Side-chain changes in a nanobody against a Cyclobacterium lipocalin-like protein

The starting design is a 116-residue nanobody (VHH), modelled with its CDR3 against the strands of a lipocalin-like domain-containing protein from Cyclobacterium. All structures and binding effects described here are computed, and none is measured.

Target sequence, possibly a single domain of the protein: MKKYHIFLILPLFFLWISCVEEEVIEAQNLYGNWENYFYLENQDLNKVDTYVFDLDGKYYRSITFKDPETNQILGYSIYLMGNYVLEGNELVLNEESRLFNLGEELYEDIEGLSELDVVEYTAVSLAFKSSRQILEITKTCSPLLSSICIPVTSYNRKEYNLITLF

Starting nanobody: EVKLVESGGGLVQPGGSLRLSCAASGSDFSLYDMGWYRQTPGKQRDLVADISRNGSTNYGDSVKGRFTISRDNTKNTVYLQMNSLKPEDTAVYYCYGSFFDVDYYWGQGTQVTVSS

Folding the sequences together gives this model.
Amino acid sequence: MKKYHIFLILPLFFLWISCVEEEVIEAQNLYGNWENYFYLENQDLNKVDTYVFDLDGKYYRSITFKDPETNQILGYSIYLMGNYVLEGNELVLNEESRLFNLGEELYEDIEGLSELDVVEYTAVSLAFKSSRQILEITKTCSPLLSSICIPVTSYNRKEYNLITLF
Amino acid sequence: EVKLVESGGGLVQPGGSLRLSCAASGSDFSLYDMGWYRQTPGKQRDLVADISRNGSTNYGDSVKGRFTISRDNTKNTVYLQMNSLKPEDTAVYYCYGSFFDVDYYWGQGTQVTVSS
Repeated sequence: MKKYHIFLILPLFFLWISCVEEEVIEAQNLYGNWENYFYLENQDLNKVDTYVFDLDGKYYRSITFKDPETNQILGYSIYLMGNYVLEGNELVLNEESRLFNLGEELYEDIEGLSELDVVEYTAVSLAFKSSRQILEITKTCSPLLSSICIPVTSYNRKEYNLITLF
Repeated sequence: EVKLVESGGGLVQPGGSLRLSCAASGSDFSLYDMGWYRQTPGKQRDLVADISRNGSTNYGDSVKGRFTISRDNTKNTVYLQMNSLKPEDTAVYYCYGSFFDVDYYWGQGTQVTVSS
């Protein structure tokens, strides 16, 4: 009569595993600023990769350089804008405009960036971690490069703050 | 977009030299940061060297002083001069290009083997 304890444990365990892996990603959960920081020791700068998602289906992406002590944006190397479509955990980015630093410095004022017209679709997969405080973005790597391409980038949620050109 | 093709790999004795080339085709080569990674089977990839679009260079600790990266924007080519080669330099060497850290392009790799 020892088999009855095993049956009760197994059903509960399956339910818990399924619930953890099935979180639905919705636009309101994606809304905000998402940042990945990299410290440049030689320059004493933070290089910051930022995604901004609006509820109206617009997105922005930038690479900025920030003062590590004040967190002030010192300038931009690139600034992207376009629209997104969210379908389950798949995000489709339709890039419509790209501004970039044509000069020799690491960054430039946003008004000094050069424009490159882009019409490009990119599909990525999303996952939330740490109670939606971390966004993981997974891109497709070529199978030939699977050992050298890094497919996953993690972004920390930050307070919404959109810097526009207008 | 950039297509990258590596050449110059091969078999060399310890203490020898090789020069790798990475030919880029496509537009706007001068706007790309370029570099080399290497991969040994069963190990994590290793940064060898990179060269920014303005010519600034960076080297991995294990190759500093032995390897030199350079670029020729008129030929759309990046070079890696490898001197004083050691058996531990044996790997597949991959050229890469980056457009402002938002786009990445990779070559197919070239084998370098350092053995007696």

Residues are numbered sequentially along each chain, without an antibody numbering scheme. In the starting model, CDR3 residues F99, F100 and V102 cover a largely nonpolar patch around the target's I78 and F100. Beside them, the binder's D101 and D103 form salt bridges with the target's K47 and R98, respectively. L31 in CDR1 also rests on the target's F100. Framework residues Y37, Q39, R45, Y94 and W106 meet a second area, the target segment from L145 to I150.

Each mutant is compared with the parent, meaning the best design up to that point. All changes are in the binder.

1. F99W enlarges a CDR3 phenylalanine that lies against the target's I78, R98, F100 and L116. The mutant ranks far worse, and the parent is kept. No reliable bound arrangement emerges, so there are no new contacts to inspect. Tryptophan is also aromatic, but its double ring may be too broad for the space between these target side chains.

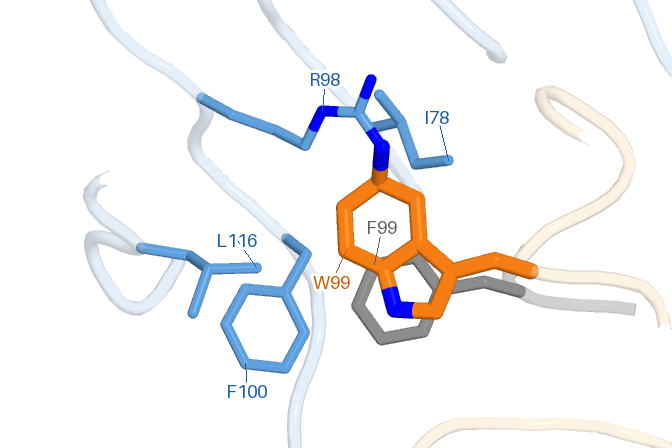
F99W near target I78, R98, F100 and L116, with the old side chain in gray, the new one in orange and target residues in blue. In every panel, a dashed line is a polar contact in that particular model; only those that persist from model to model count as bonds in the text.

2. V102M replaces a CDR3 valine that sits on the target's R61, I63 and I78. The change is computed to be strongly unfavorable and is dropped. The modelled complex is too uncertain to interpret. Both residues are nonpolar, which suggests that shape matters here: a long, flexible methionine may fit poorly where a short, branched valine does well.

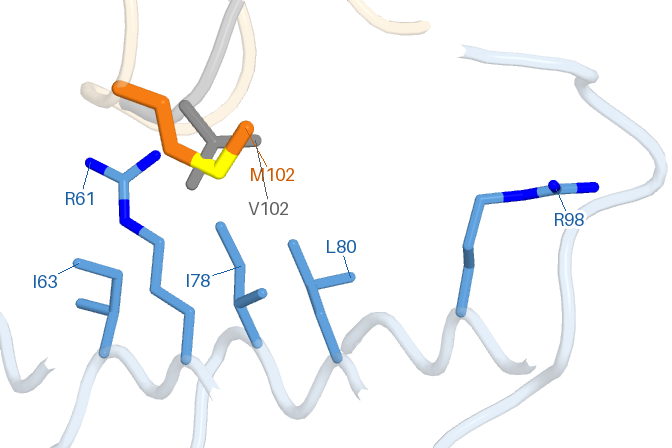
V102M with target R61, I63, I78, L80 and R98.

3. D28L in CDR1 is combined with N54F and T57I in CDR2. In the parent, D28 and T57 have no consistent contact with the target, and N54 only grazes its E104. This mutant ranks better and becomes the parent, carrying all three changes forward. F54 now lies along the target's E104, E105 and L106, L28 brushes its L116, and I57 stays out of contact. The binder's F99 loses its contact with target R98. A phenyl ring can cover both a leucine and the nonpolar stems of glutamates, so the added CDR2 packing is a plausible source of the gain, although this mutant cannot separate the three changes.

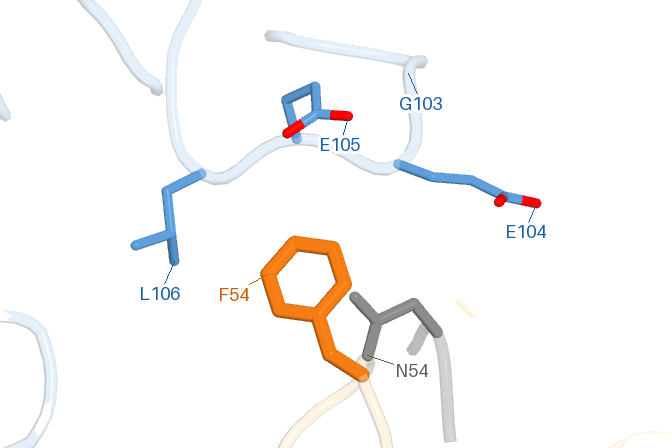
N54F with target G103, E104, E105 and L106.

4. L28T, F99I and D101N are made together. L28 is at the fringe of target L116, F99 contacts target I78, F100 and L116, and D101 pairs with target K47. The combination ranks far worse and is discarded. It cannot be placed on the target with confidence. Isoleucine lacks the flat ring of F99 and asparagine lacks the charge of D101, so either loss could be responsible, and a contribution from L28T is not excluded.

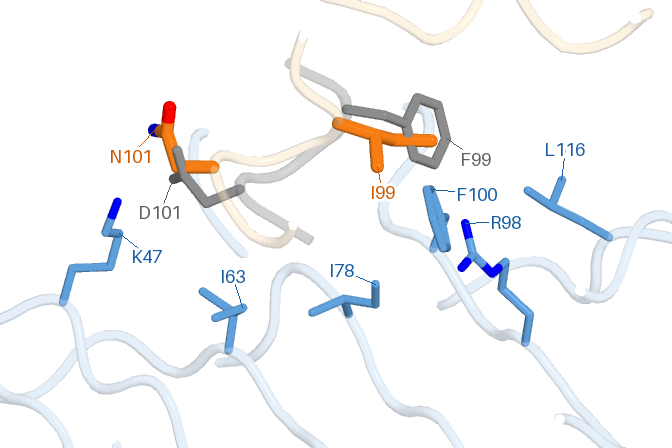
F99I and D101N with target K47, I63, I78, R98, F100 and L116.

5. D101Q alone exchanges the aspartate that forms the salt bridge to target K47 for a longer, neutral amide. The computed effect is strongly unfavorable, so D101 stays. No dependable binding geometry is found. Glutamine can accept a hydrogen bond from lysine but cannot balance its charge, and the result suggests that this position needs the negative charge, the short reach of aspartate, or both.

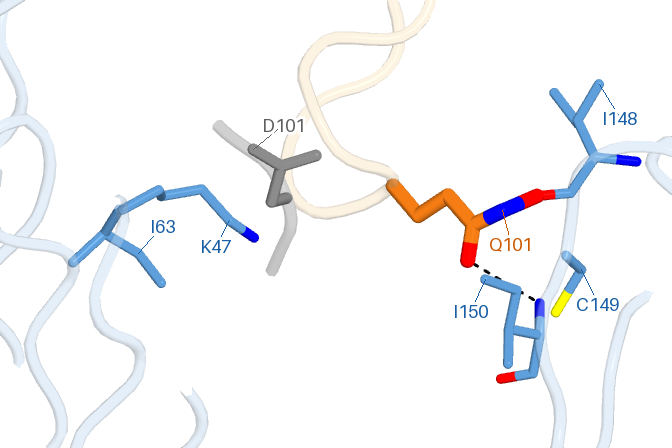
D101Q with target K47, I63, I148, C149 and I150.

6. F54L, F100A and V102G each shorten a nonpolar side chain. In the parent, F54 covers target E104, E105 and L106, the binder's F100 meets target S77, I78, F100 and N101, and V102 meets target R61, I63, I78 and L80. Against that parent the mutant ranks far worse, and none of the changes is kept. Its position on the target is unresolved. Stripping two neighboring CDR3 side chains probably leaves the patch around target I78 poorly covered, but the share of each change is unknown.

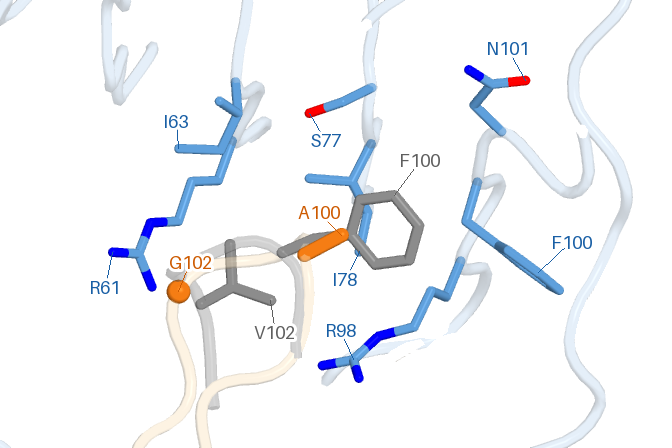
F100A and V102G, overlaid on the parent's pose, with target R61, I63, S77, I78, R98, F100 and N101.

7. L28A and L31A trim CDR1, while F99L puts an aliphatic side chain in place of the CDR3 ring. Beforehand, L28 brushes target L116, L31 rests on target F100, and F99 spans target I78, F100 and L116. The set is computed to be strongly unfavorable and is not retained. A28 packs against target L116 and A31 just reaches target L102, while L99 keeps only target F100. The binder's R53 gains a hydrogen bond to the backbone of target G103, but R45 loses its bond to the backbone of target I148, and Y94 leaves target L145. Thinner packing at 31 and 99 may explain the result, though neither change is isolated.

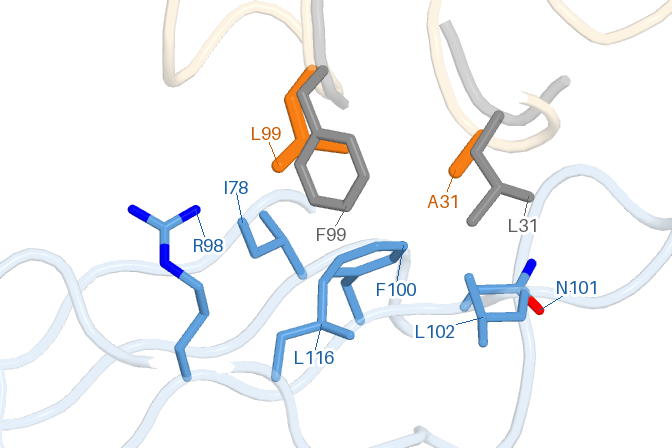
F99L and L31A with target I78, R98, F100, N101, L102 and L116.

8. S98D adds a negative charge to CDR3, at a serine with no lasting target contact. The mutant ranks better and is the new parent. D98 makes no lasting contact either. Elsewhere, the binder's D101 gains packing on target I63 and W106 gains packing on target I150, while R45 loses its hydrogen bond to the backbone of target I148. Direct contacts do not explain the gain. The aspartate may influence the shape of the loop, or complement the basic target residues around the site from a distance.

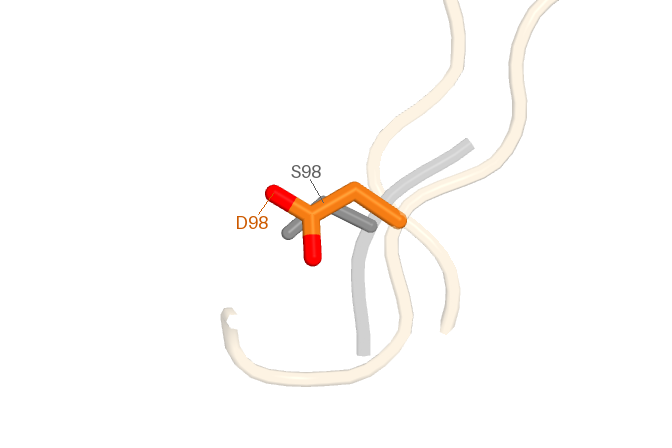
S98D, with no target residue close enough to be drawn.

9. L31G removes the side chain of a CDR1 leucine that, in the current parent, packs against target L102. This single change ranks far worse, and leucine is retained. The prediction settles on no convincing complex. Glycine gives up a nonpolar contact and also frees the backbone, and either effect could unsettle CDR1. The loss of packing would also fit mutant 7, which had alanine here.

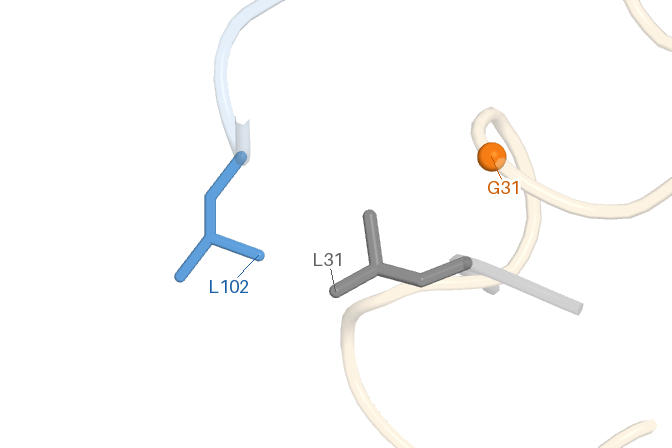
L31G with target L102.

10. The next mutant carries L28N, F100M and D101R. L28 lightly touches target L116, and the binder's F100 lies against target I78, F100, N101 and L102. D101 pairs with target K47, packs on target I63 and has a backbone hydrogen bond with target R61. Together the changes are computed to be highly unfavorable, and the parent stands. No trustworthy contacts can be assigned. Arginine would bring a positive charge toward target K47 and R61, and methionine cannot reproduce a flat aromatic face. Both are likely costs, but they cannot be separated from each other or from L28N.

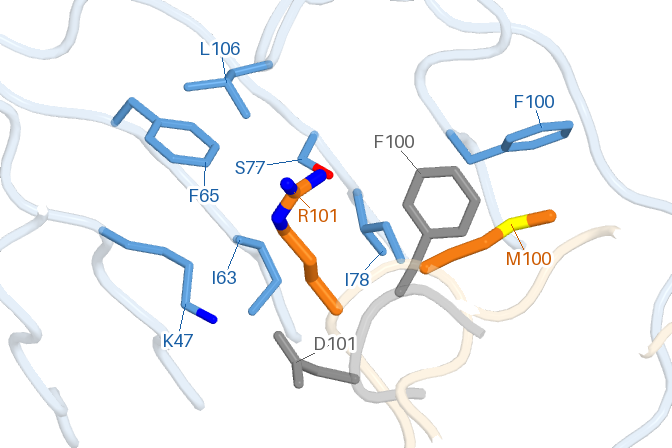
F100M and D101R with target K47, I63, F65, S77, I78, F100 and L106.

11. F54K puts a lysine in place of the CDR2 ring that rests on target E105 and L106. It ranks worse, and F54 remains. K54 makes only glancing contact with target E104 and E105, with no salt bridge, and no longer reaches L106. The acidic loop might seem to suit a positive charge, but exposed ion pairs compete with water, and covering nonpolar surface appears to be worth more here. This supports a role for F54 in the gain of mutant 3.

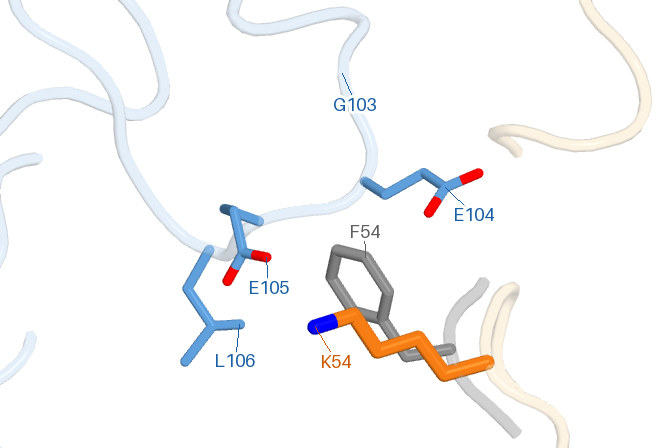
F54K with target G103, E104, E105 and L106.

12. F54Y, D101Y and V102D alter CDR2 and CDR3 at once. The parent's F54 contacts target E105 and L106, its D101 engages target K47, R61 and I63, and its V102 sits on target I78, L80 and F100. The result is computed to be strongly unfavorable, and all three are dropped. The binding mode is left uncertain. Moving the acid one place along the loop probably forfeits the K47 salt bridge while pressing a charge against nonpolar surface. The effect of the added hydroxyl at 54 cannot be judged separately.

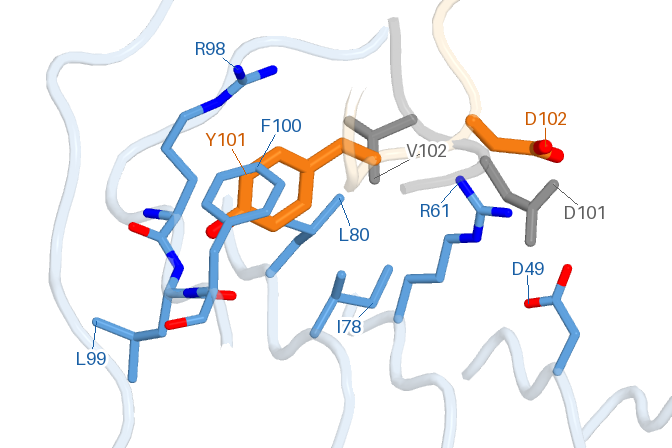
V102D and D101Y, overlaid on the parent's pose, with target D49, R61, I78, L80, R98, L99 and F100.

13. F100V shrinks the binder's ring that contacts target I78, F100, N101 and L102. The mutant ranks far worse and is set aside. V100 reaches only the target's F100. Its neighbors lose contacts too, D101 with target I63 and V102 with target L80 and F100, although L31 gains one with target F100. Nonpolar character alone is evidently insufficient: the ring seems both to span the patch and to help seat the adjacent CDR3 residues.

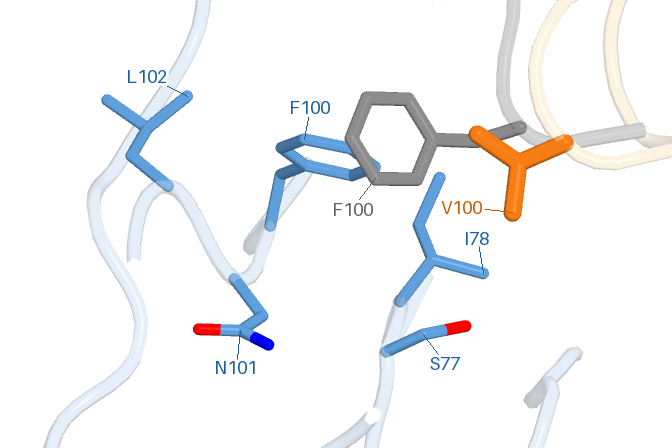
The binder's F100V with target S77, I78, F100, N101 and L102.

14. Y96N, F100Y and V102A all fall in CDR3. Y96 lies on target I150, the binder's F100 on target I78, F100, N101 and L102, and V102 on target I78, L80 and F100. With these changes the design ranks far worse, so the parent is unchanged. The nanobody shifts on the target. N96 has no steady contact and A102 packs only on target I63, while Y100 meets target S77, I78 and F100 and hydrogen-bonds to the backbone of N101. The binder's E1 gains a backbone hydrogen bond with target E120. However, R45 loses its bond to the backbone of target C149, F54 leaves target L106, and Y104 leaves target K139. The new hydrogen bonds apparently fail to offset the lost packing, and tyrosine at 100 cannot be singled out as the cause.

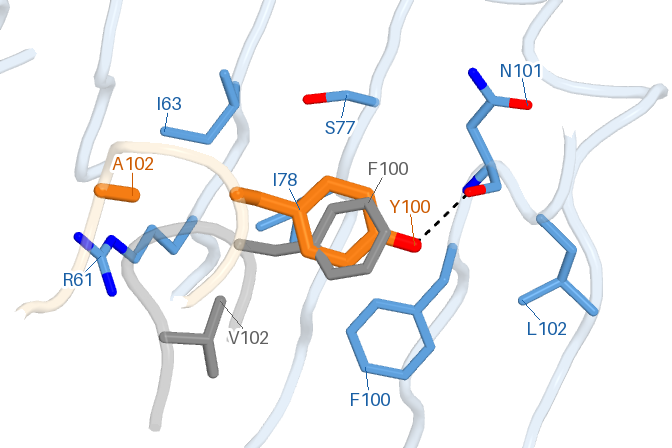
F100Y and V102A with target R61, I63, S77, I78, F100, N101 and L102.

15. Y104F removes the hydroxyl from a CDR3 tyrosine that lies against target K139 and I150. The change is computed to be roughly neutral, and the parent keeps its tyrosine. F104 contacts the same target residues, suggesting that the ring supplies the packing and the hydroxyl adds little.

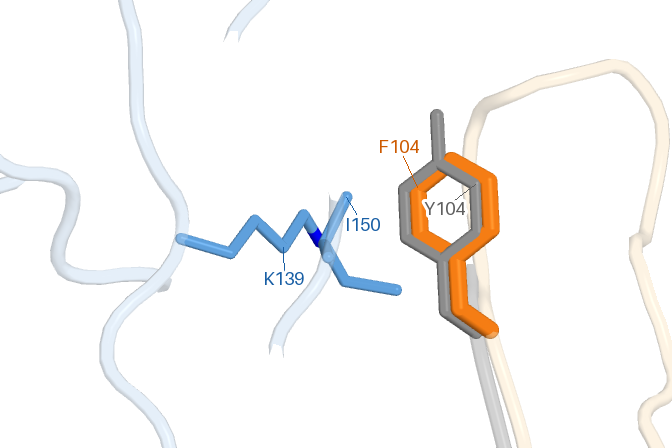
Y104F with target K139 and I150.

16. F100N places a small polar amide where the binder's phenylalanine covers target I78, F100, N101 and L102. It ranks far worse and is not adopted. No well-defined complex is predicted. Like valine, asparagine is probably too small to span the patch, and burying its amide would also cost hydrogen bonds to water.

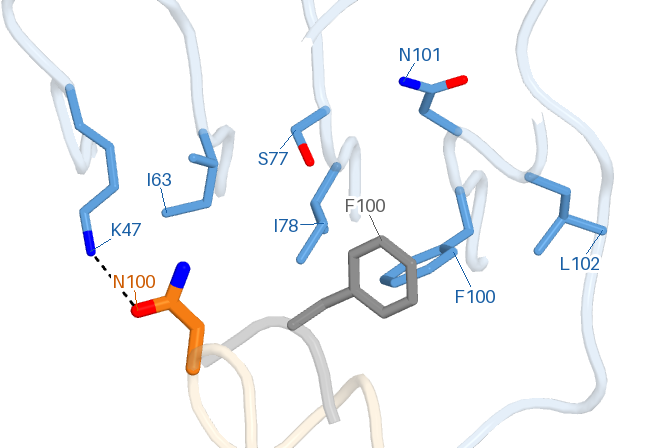
The binder's F100N with target K47, I63, S77, I78, F100, N101 and L102.

The best design overall is mutant 8, which carries D28L, N54F, T57I and S98D. It ranks far better than the starting design, and its predicted interface is of moderate confidence.

Final nanobody: EVKLVESGGGLVQPGGSLRLSCAASGSLFSLYDMGWYRQTPGKQRDLVADISRFGSINYGDSVKGRFTISRDNTKNTVYLQMNSLKPEDTAVYYCYGDFFDVDYYWGQGTQVTVSS

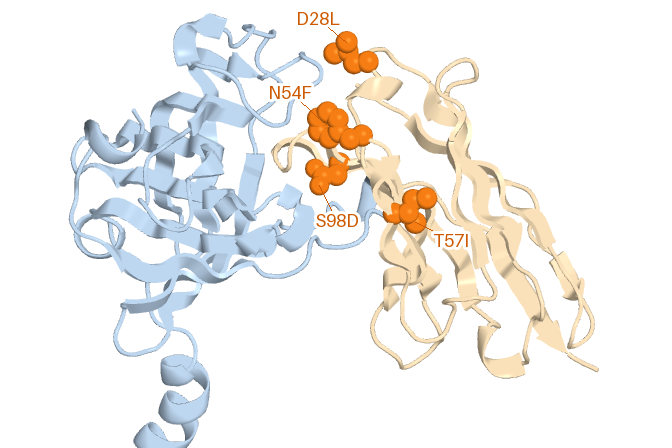
The whole final complex, with the target in pale blue, the binder in pale orange and the side chains that differ from the start as orange spheres.

For this target, the predictions favor a closely fitted CDR3 over the nonpolar patch of target I78, L80, F100, L102 and L116. That means phenylalanine at binder positions 99 and 100 and a compact valine at 102, with leucine at 31 alongside. They favor aspartate at binder position 101, facing target K47. The binder's D103 pairs with target R98 in the final model, though it is never varied.

Around this core, phenylalanine is preferred to lysine at binder position 54, against target E105 and L106, and either tyrosine or phenylalanine serves at 104. Aspartate at binder position 98 is favored despite lacking a direct contact, whereas the individual value of L28 and I57 is unresolved. The binder's R45, Y94, Y96 and W106 cover target I148 to I150, but none is tested alone.

The predictions argue against enlarging binder residues 99 or 102, replacing the ring at 100 with a small or polar side chain, removing the charge at 101, or putting glycine at 31. The computed gains come from changes at the edge of the interface that leave the side chains at binder positions 99 to 103 in place.